Interviewer: The target is a helix-turn-helix protein, with this sequence: MSEFPERLRRLRENMRPVRSMTVTSQLMGLHPDMLRRYERGEVEPSMGALYKIADYYGVSTDYLMGRTNFPFVHRL

The starting nanobody, numbered sequentially along its chain, is: EVQLVESGGGLVQPGRSLTLSCAASGFSVSTNALGWYRQAPGKQRELVAAIEGRKTYYADSVKGRFTISRDNAKNSIYLQMNSLRPEDTALYYCAAFLESNNDLYWGQGTQVTVSS

Co-folded model of the target and the binder:
């Protein structure tokens, strides 16, 4: 999961409008501190947290975990 | 700088049609994957349609009613939405996936409201 922290940070920074880690974490339904810890690589997400993050951004969990570089939930 | 600017949203009656446009700058639509997401109030953002090269994808809820297309000369993509339903009401976002940095980008969105 070496790509997960950076991929997560760039997803947030590329959203419009750009929101803080704290606000984004809350919008995902996570504790306000959790996204910061994920983006810094301090902790790995639970399965539940991973699904909440994927749902928030509308990307596949495979993209988040680095199993693919293609973010869409369905392959073209 | 990567930019995506959506237009064409509005208020329409059920059964009517709308065409959404997305003008891209800072990259080429011909060599990257692009798509349309939508987000209704209180709901998660969902991929509605996508295009990469000659390949297309449609969510089951819109298949047969929506068509994504690309115009390389205008560096734009479009979403033709036919037979619109109240459940299609959402903020529609253009999105682009750039292979050069493996990042996904979004525009600010255009509102589509389907109401009688």
């Amino acid at each position: 999961m070496s790509e997960f922290p950076e991929r997560l940070r760039r997803l947030r920074e590329n959203m419009r409008p750009v929101r803080s880690m704290t606000v984004t974490s809350q919008l995902m339904g996570l504790h306000p501190d959790m996204l910061r810890r994920y983006e810094r690589g301090e902790v790995e997400p639970s399965m539940g947290a991973l699904y909440k993050i994927a749902d928030y951004y509308g990307v596949s969990t495979d993209y988040l975990m680095g199993r693919t570089n293609f973010p869409f939930v369905h392959r073209l | 700088e990567v930019q995506l600017v959506e237009s064409g949203g509005g208020l329409v009656q059920p059964g009517r049609s709308l065409t959404l446009s997305c003008a891209a700058s800072g990259f080429s639509v011909s060599t990257n994957a692009l798509g349309w997401y939508r987000q209704a109030p209180g709901k998660q953002r969902e991929l509605v349609a996508a295009i990469e090269g000659r390949k297309t994808y449609y969510a089951d809820s819109v298949k047969g009613r929506f068509t994504i297309s690309r115009d390389n000369a205008k560096n734009s993509i479009y979403l033709q939405m036919n037979s619109l339903r109240p459940e299609d009401t959402a903020l529609y976002y253009c999105a682009a996936f750039l292979e050069s940095n493996n990042d996904l980008y979004w525009g600010q969105g255009t509102q589509v409201t389907v109401s009688s």

Designer: All the structures and binding outcomes here are computed by a model, and none is measured in an experiment.

Interviewer: What does L34I do in the binder's CDR1?

Designer: Leu34 only grazes the target's Phe72. With isoleucine, predicted binding is unchanged, so the starting design remains the template, the best design so far. Ile34 makes no consistent target contact, and the binder's Trp106 loses its packing against the target's Leu11, apparently at little cost.

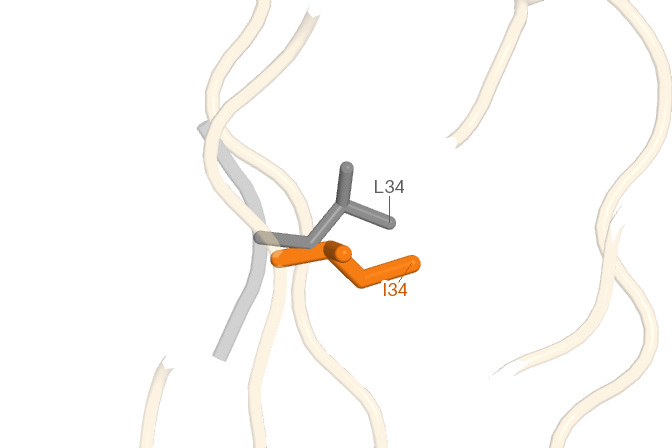
L34I is shown with the old side chain gray and the new one orange; target residues, blue in close-ups, are too distant to be drawn. Here and below, any dashes link polar atoms that lie close in one sampled model; the description keeps to bonds found in a majority of the models.

Interviewer: What about R54D, in CDR2?

Designer: Arg54 has no lasting contact with the target. The candidate ranks about level with the template and is set aside. Asp54 stays clear of the target too, which probably explains why reversing the charge matters so little.

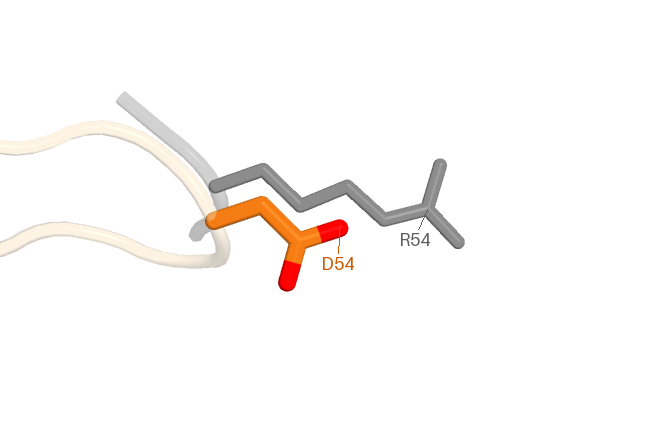
The R54D replacement is shown, with no target residue near enough to appear.

Interviewer: How does L104A fare in CDR3?

Designer: Leu104 lies against the target's Leu11, Pro71 and Phe72, and its backbone hydrogen-bonds to the target's Asn14. Alanine is predicted to weaken binding, so leucine stays. The model cannot place this candidate reliably, but a methyl group is presumably too short to fill the hydrophobic patch that leucine covers.

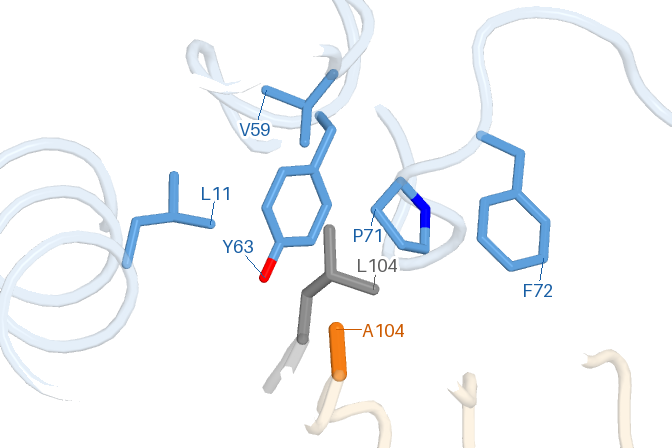
L104A is shown with the target's Leu11, Val59, Tyr63, Pro71 and Phe72.

Interviewer: And K55M, in CDR2?

Designer: Lys55 rests on the target's Leu76. Predicted affinity is about the same, and the template stands. Met55 also rests on Leu76, while the binder's Trp106 stops packing against the target's Leu11. The contact at position 55 seems to depend on a flexible carbon chain more than on charge.

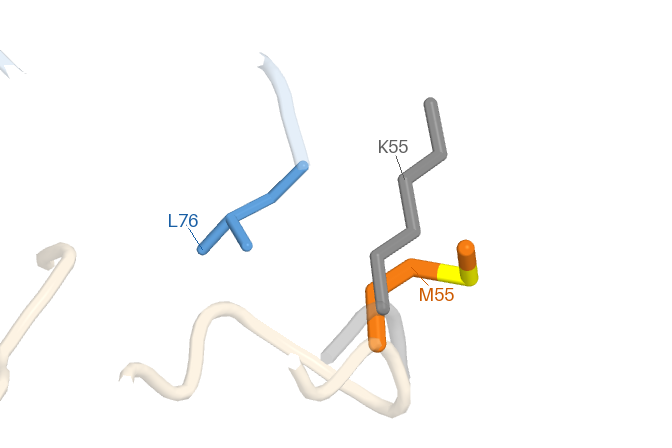
K55M appears beside the target's Leu76.

Interviewer: What happens with N101E, in CDR3?

Designer: Asn101 brushes the target's Arg10. This candidate is less likely to bind, by the model, and is dropped. It has no dependable bound arrangement to inspect. Glutamate might seem a natural partner for arginine, and the contacts do not explain the loss.

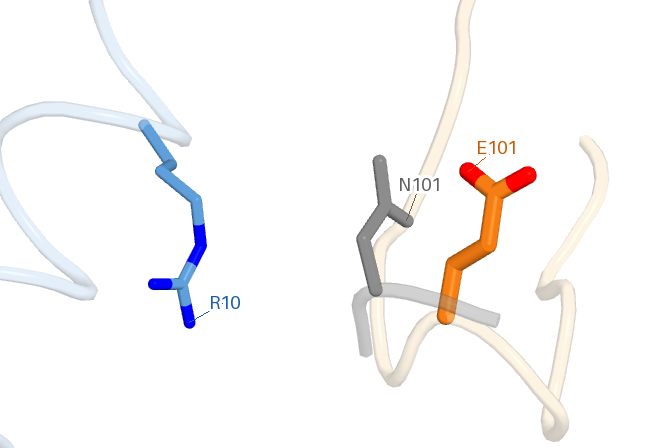
N101E is drawn with the target's Arg10.

Interviewer: What about D103T, in the same loop?

Designer: Asp103 lies against the target's Arg10 and forms a salt bridge with it. Predicted binding is reduced, so aspartate is retained. The binder's placement becomes uncertain, and the likely reason is that neutral threonine cannot supply the charge pairing.

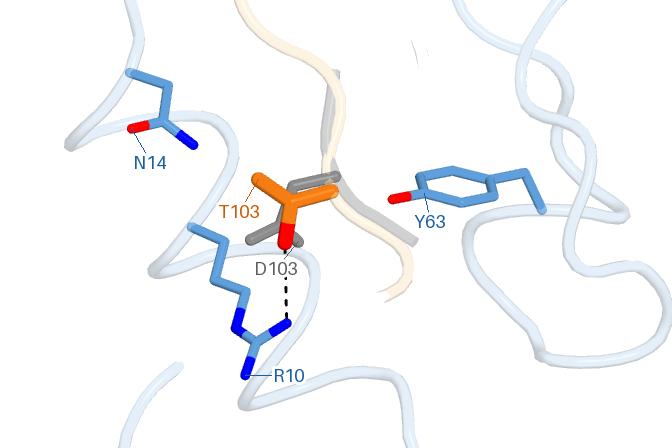
D103T is shown with the target's Arg10, Asn14 and Tyr63.

Interviewer: How does F97V compare with the template?

Designer: Phe97, in CDR3, contacts the target's Asn69, Phe70 and Pro71. The candidate ranks higher and becomes the template. Val97 keeps the Pro71 contact and now meets the target's Phe72 instead of Asn69 and Phe70. A compact hydrophobic side chain may let this target loop settle more comfortably against the binder.

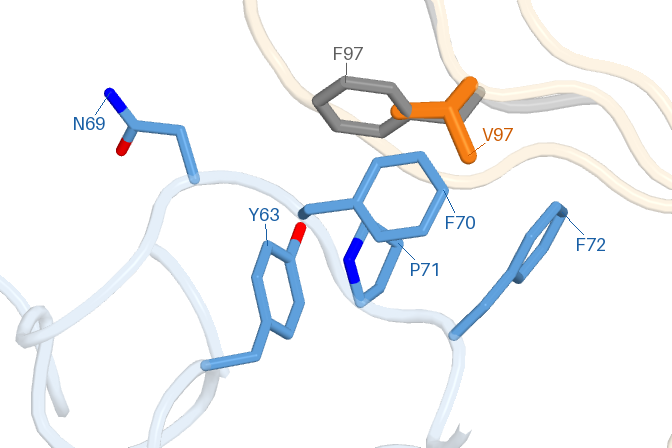
F97V is shown with the target's Tyr63, Asn69, Phe70, Pro71 and Phe72.

Interviewer: With Val97 in place, what does Y57F do in CDR2?

Designer: In this template, the binder's Tyr57 leans on the target's His74. Predicted binding is unchanged, so tyrosine stays. Phe57 preserves that contact, although the binder's Leu104 no longer packs against the target's Phe72. The tyrosine hydroxyl appears to add little here.

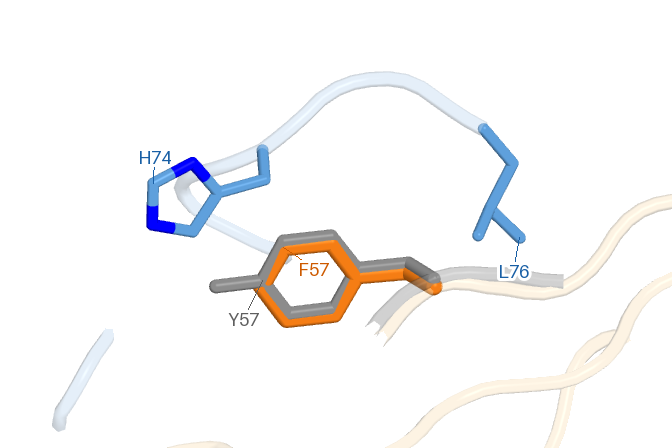
Y57F appears with the target's His74 and Leu76.

Interviewer: And Y57R, at the same position?

Designer: This removes the aromatic ring that sits against the target's His74. The candidate ranks about the same and is not carried forward. Arg57 only skims the target's Phe70, Phe72, Val73 and His74, suggesting that the ring's packing is dispensable.

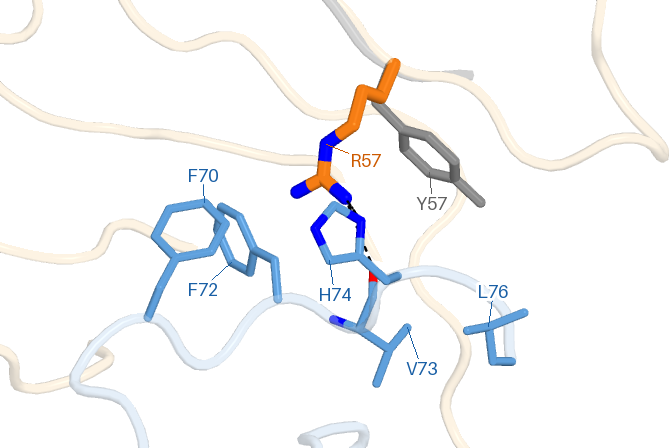
Y57R is drawn with the target's Phe70, Phe72, Val73, His74 and Leu76.

Interviewer: What comes of I51M, also in CDR2?

Designer: Ile51 makes no regular contact with the target. Methionine is predicted to strengthen binding, and it joins Val97 in the template. Met51 just reaches the target's Leu76, while the binder's Leu104 loses its packing against the target's Phe72. So faint a new contact does not readily explain the gain.

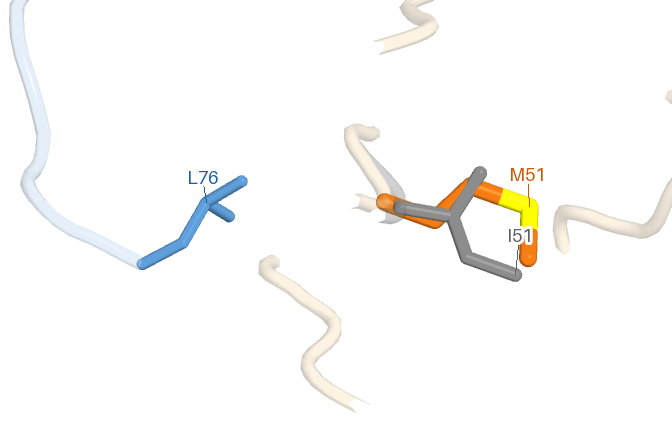
I51M is shown with the target's Leu76.

Interviewer: What about A50L, next door?

Designer: Ala50 sits against the target's Phe72 and Leu76. Predicted affinity is essentially unchanged, and the template keeps alanine. Leu50 holds both contacts and adds the target's Phe70. The binder's Leu104 regains the target's Phe72, but the binder's Gln108 loses the target's Arg16. These shifts may offset one another.

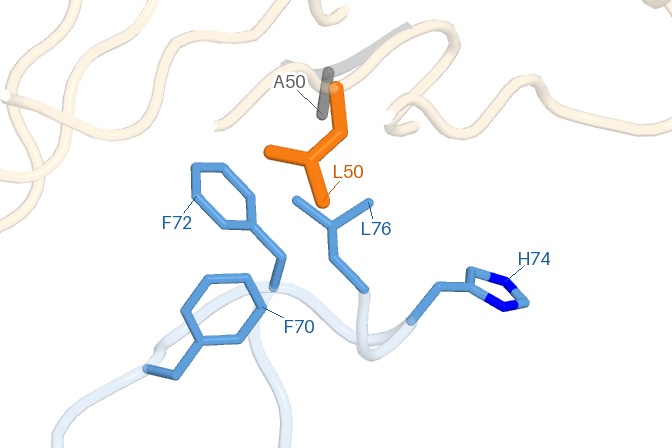
A50L appears with the target's Phe70, Phe72, His74 and Leu76.

Interviewer: How does K55I turn out?

Designer: Lys55 still lies against the target's Leu76. Predicted affinity is lower with isoleucine, so lysine stays. Ile55 also contacts Leu76, so the contacts alone give no explanation. Since methionine is tolerated on the starting template, this position may prefer a long, flexible side chain to one branched near the backbone.

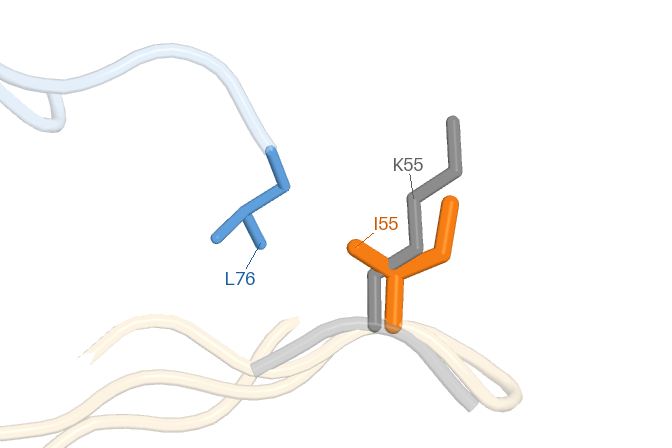
K55I is drawn beside the target's Leu76.

Interviewer: What does G35A do in CDR1?

Designer: Gly35 makes only glancing contact with the target's Phe72. The candidate ranks alongside the template, which stays as it is. Ala35 packs against Phe72, so there seems to be room for a methyl group, though no evident benefit.

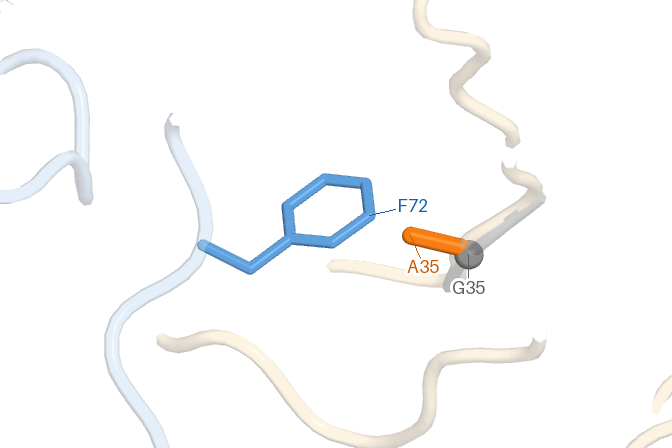
G35A is shown with the target's Phe72.

Interviewer: And Y57S, back in CDR2?

Designer: In the current template, the binder's Tyr57 both leans on the target's His74 and hydrogen-bonds to it. Predicted binding is improved, and serine enters the template. Ser57 keeps the hydrogen bond. The binder's framework Leu47 now packs against the target's Val73 and His74 and makes a backbone hydrogen bond to His74. A small side chain may let the target's tail approach the framework in a way that tyrosine, phenylalanine and arginine do not.

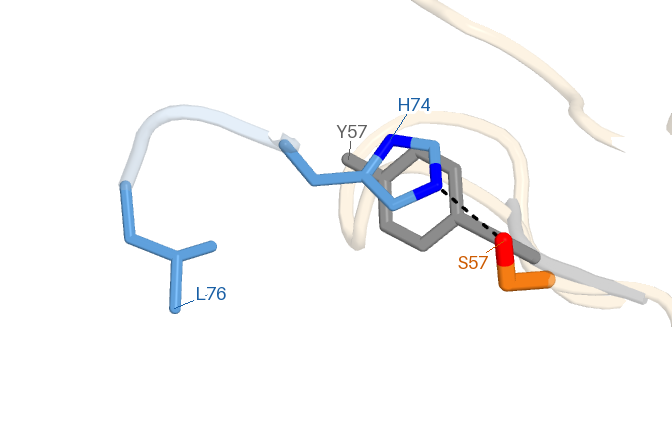
Y57S appears with the target's His74 and Leu76.

Interviewer: What happens with G35K?

Designer: Gly35 is still just within reach of the target's Phe72. This candidate is far less likely to bind, by the model, and glycine is kept. No trustworthy picture of the complex emerges. Given that alanine is tolerated, lysine probably crowds a tight space and brings a charge against a hydrophobic surface.

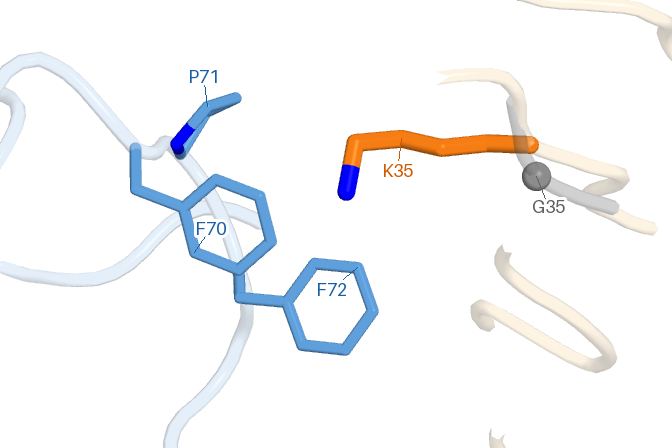
G35K is drawn with the target's Phe70, Pro71 and Phe72.

Interviewer: How does E52K fare in CDR2?

Designer: Glu52 lightly contacts the target's Phe70. Predicted affinity is higher with lysine, so this candidate becomes the template. Lys52 grazes the target's Leu76, and the binder's Ala50 picks up packing against that same residue. Leu76 ends the target chain as given, so a positive charge might suit its terminal carboxylate, though no salt bridge is seen.

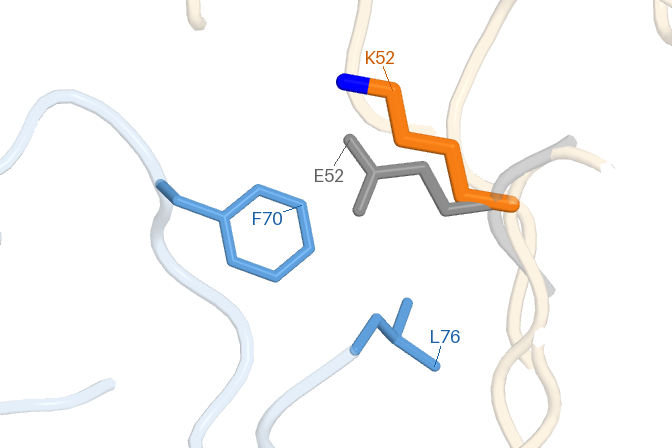
E52K is shown with the target's Phe70 and Leu76.

Interviewer: What about A59K, in the same CDR?

Designer: Ala59 has only a marginal contact with the target's His74. Predicted binding is unchanged, and the replacement is not adopted. Lys59 touches His74 just as lightly, while the binder's Arg45 gains packing against the target's Tyr57. Position 59 probably lies at the rim, where a long side chain can point into solvent.

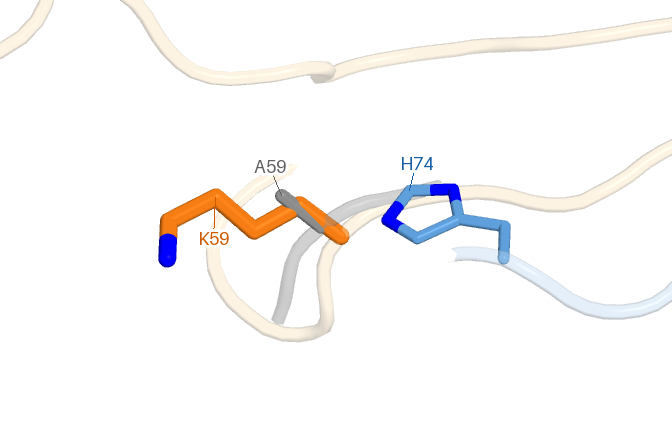
A59K appears beside the target's His74.

Interviewer: Which design ranks highest overall?

Designer: The one carrying F97V, I51M, Y57S and E52K, which ranks far higher than the starting nanobody and has a confidently predicted interface. Its sequence is: EVQLVESGGGLVQPGRSLTLSCAASGFSVSTNALGWYRQAPGKQRELVAAMKGRKTSYADSVKGRFTISRDNAKNSIYLQMNSLRPEDTALYYCAAVLESNNDLYWGQGTQVTVSS

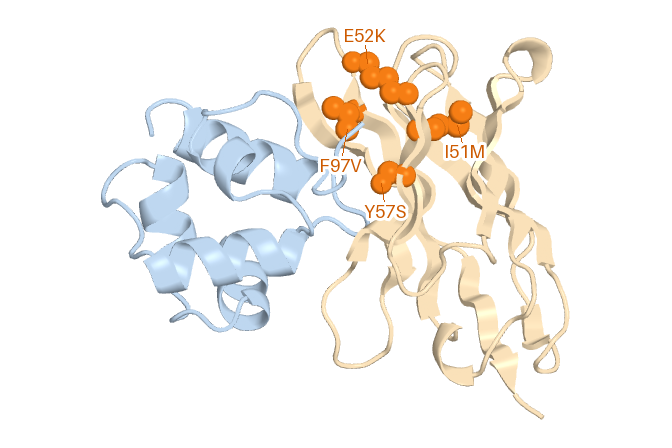
The whole final complex is shown with the target pale blue, the binder pale orange and the side chains that differ from the start as orange spheres.

Interviewer: What does this target want from a binder?

Designer: The predictions favor a hydrophobic surface fitted to the target's Leu11, Pro71 and Phe72, with a charge pair nearby. In the binder's CDR3, that means a substantial nonpolar side chain such as leucine at 104, a compact valine at 97, and aspartate at 103 to meet the target's Arg10. The backbones of the binder's Asn102 and Leu104 add hydrogen bonds to the target's Tyr63 and Asn14, respectively.

The framework shares the modelled interface. The binder's Tyr37 and Leu47 contact the target's Phe72, and its Trp106 covers the target's Leu11, Asn14, Met15 and Tyr57, although no candidate tests alternatives at those positions.

For the target's tail, from Phe72 to Leu76, the predictions favor a small hydrogen-bonding serine at binder position 57 and a long, flexible side chain at 55. They also prefer methionine at 51 and lysine at 52, for less clear reasons. Alanine is enough at 50, and 35 is best kept as glycine or alanine.

They argue against trimming the binder's Leu104 to alanine, removing the charge at 103, or placing glutamate at 101 or isoleucine at 55. Most strongly, they argue against a long, charged side chain such as lysine at 35, facing the target's Phe72.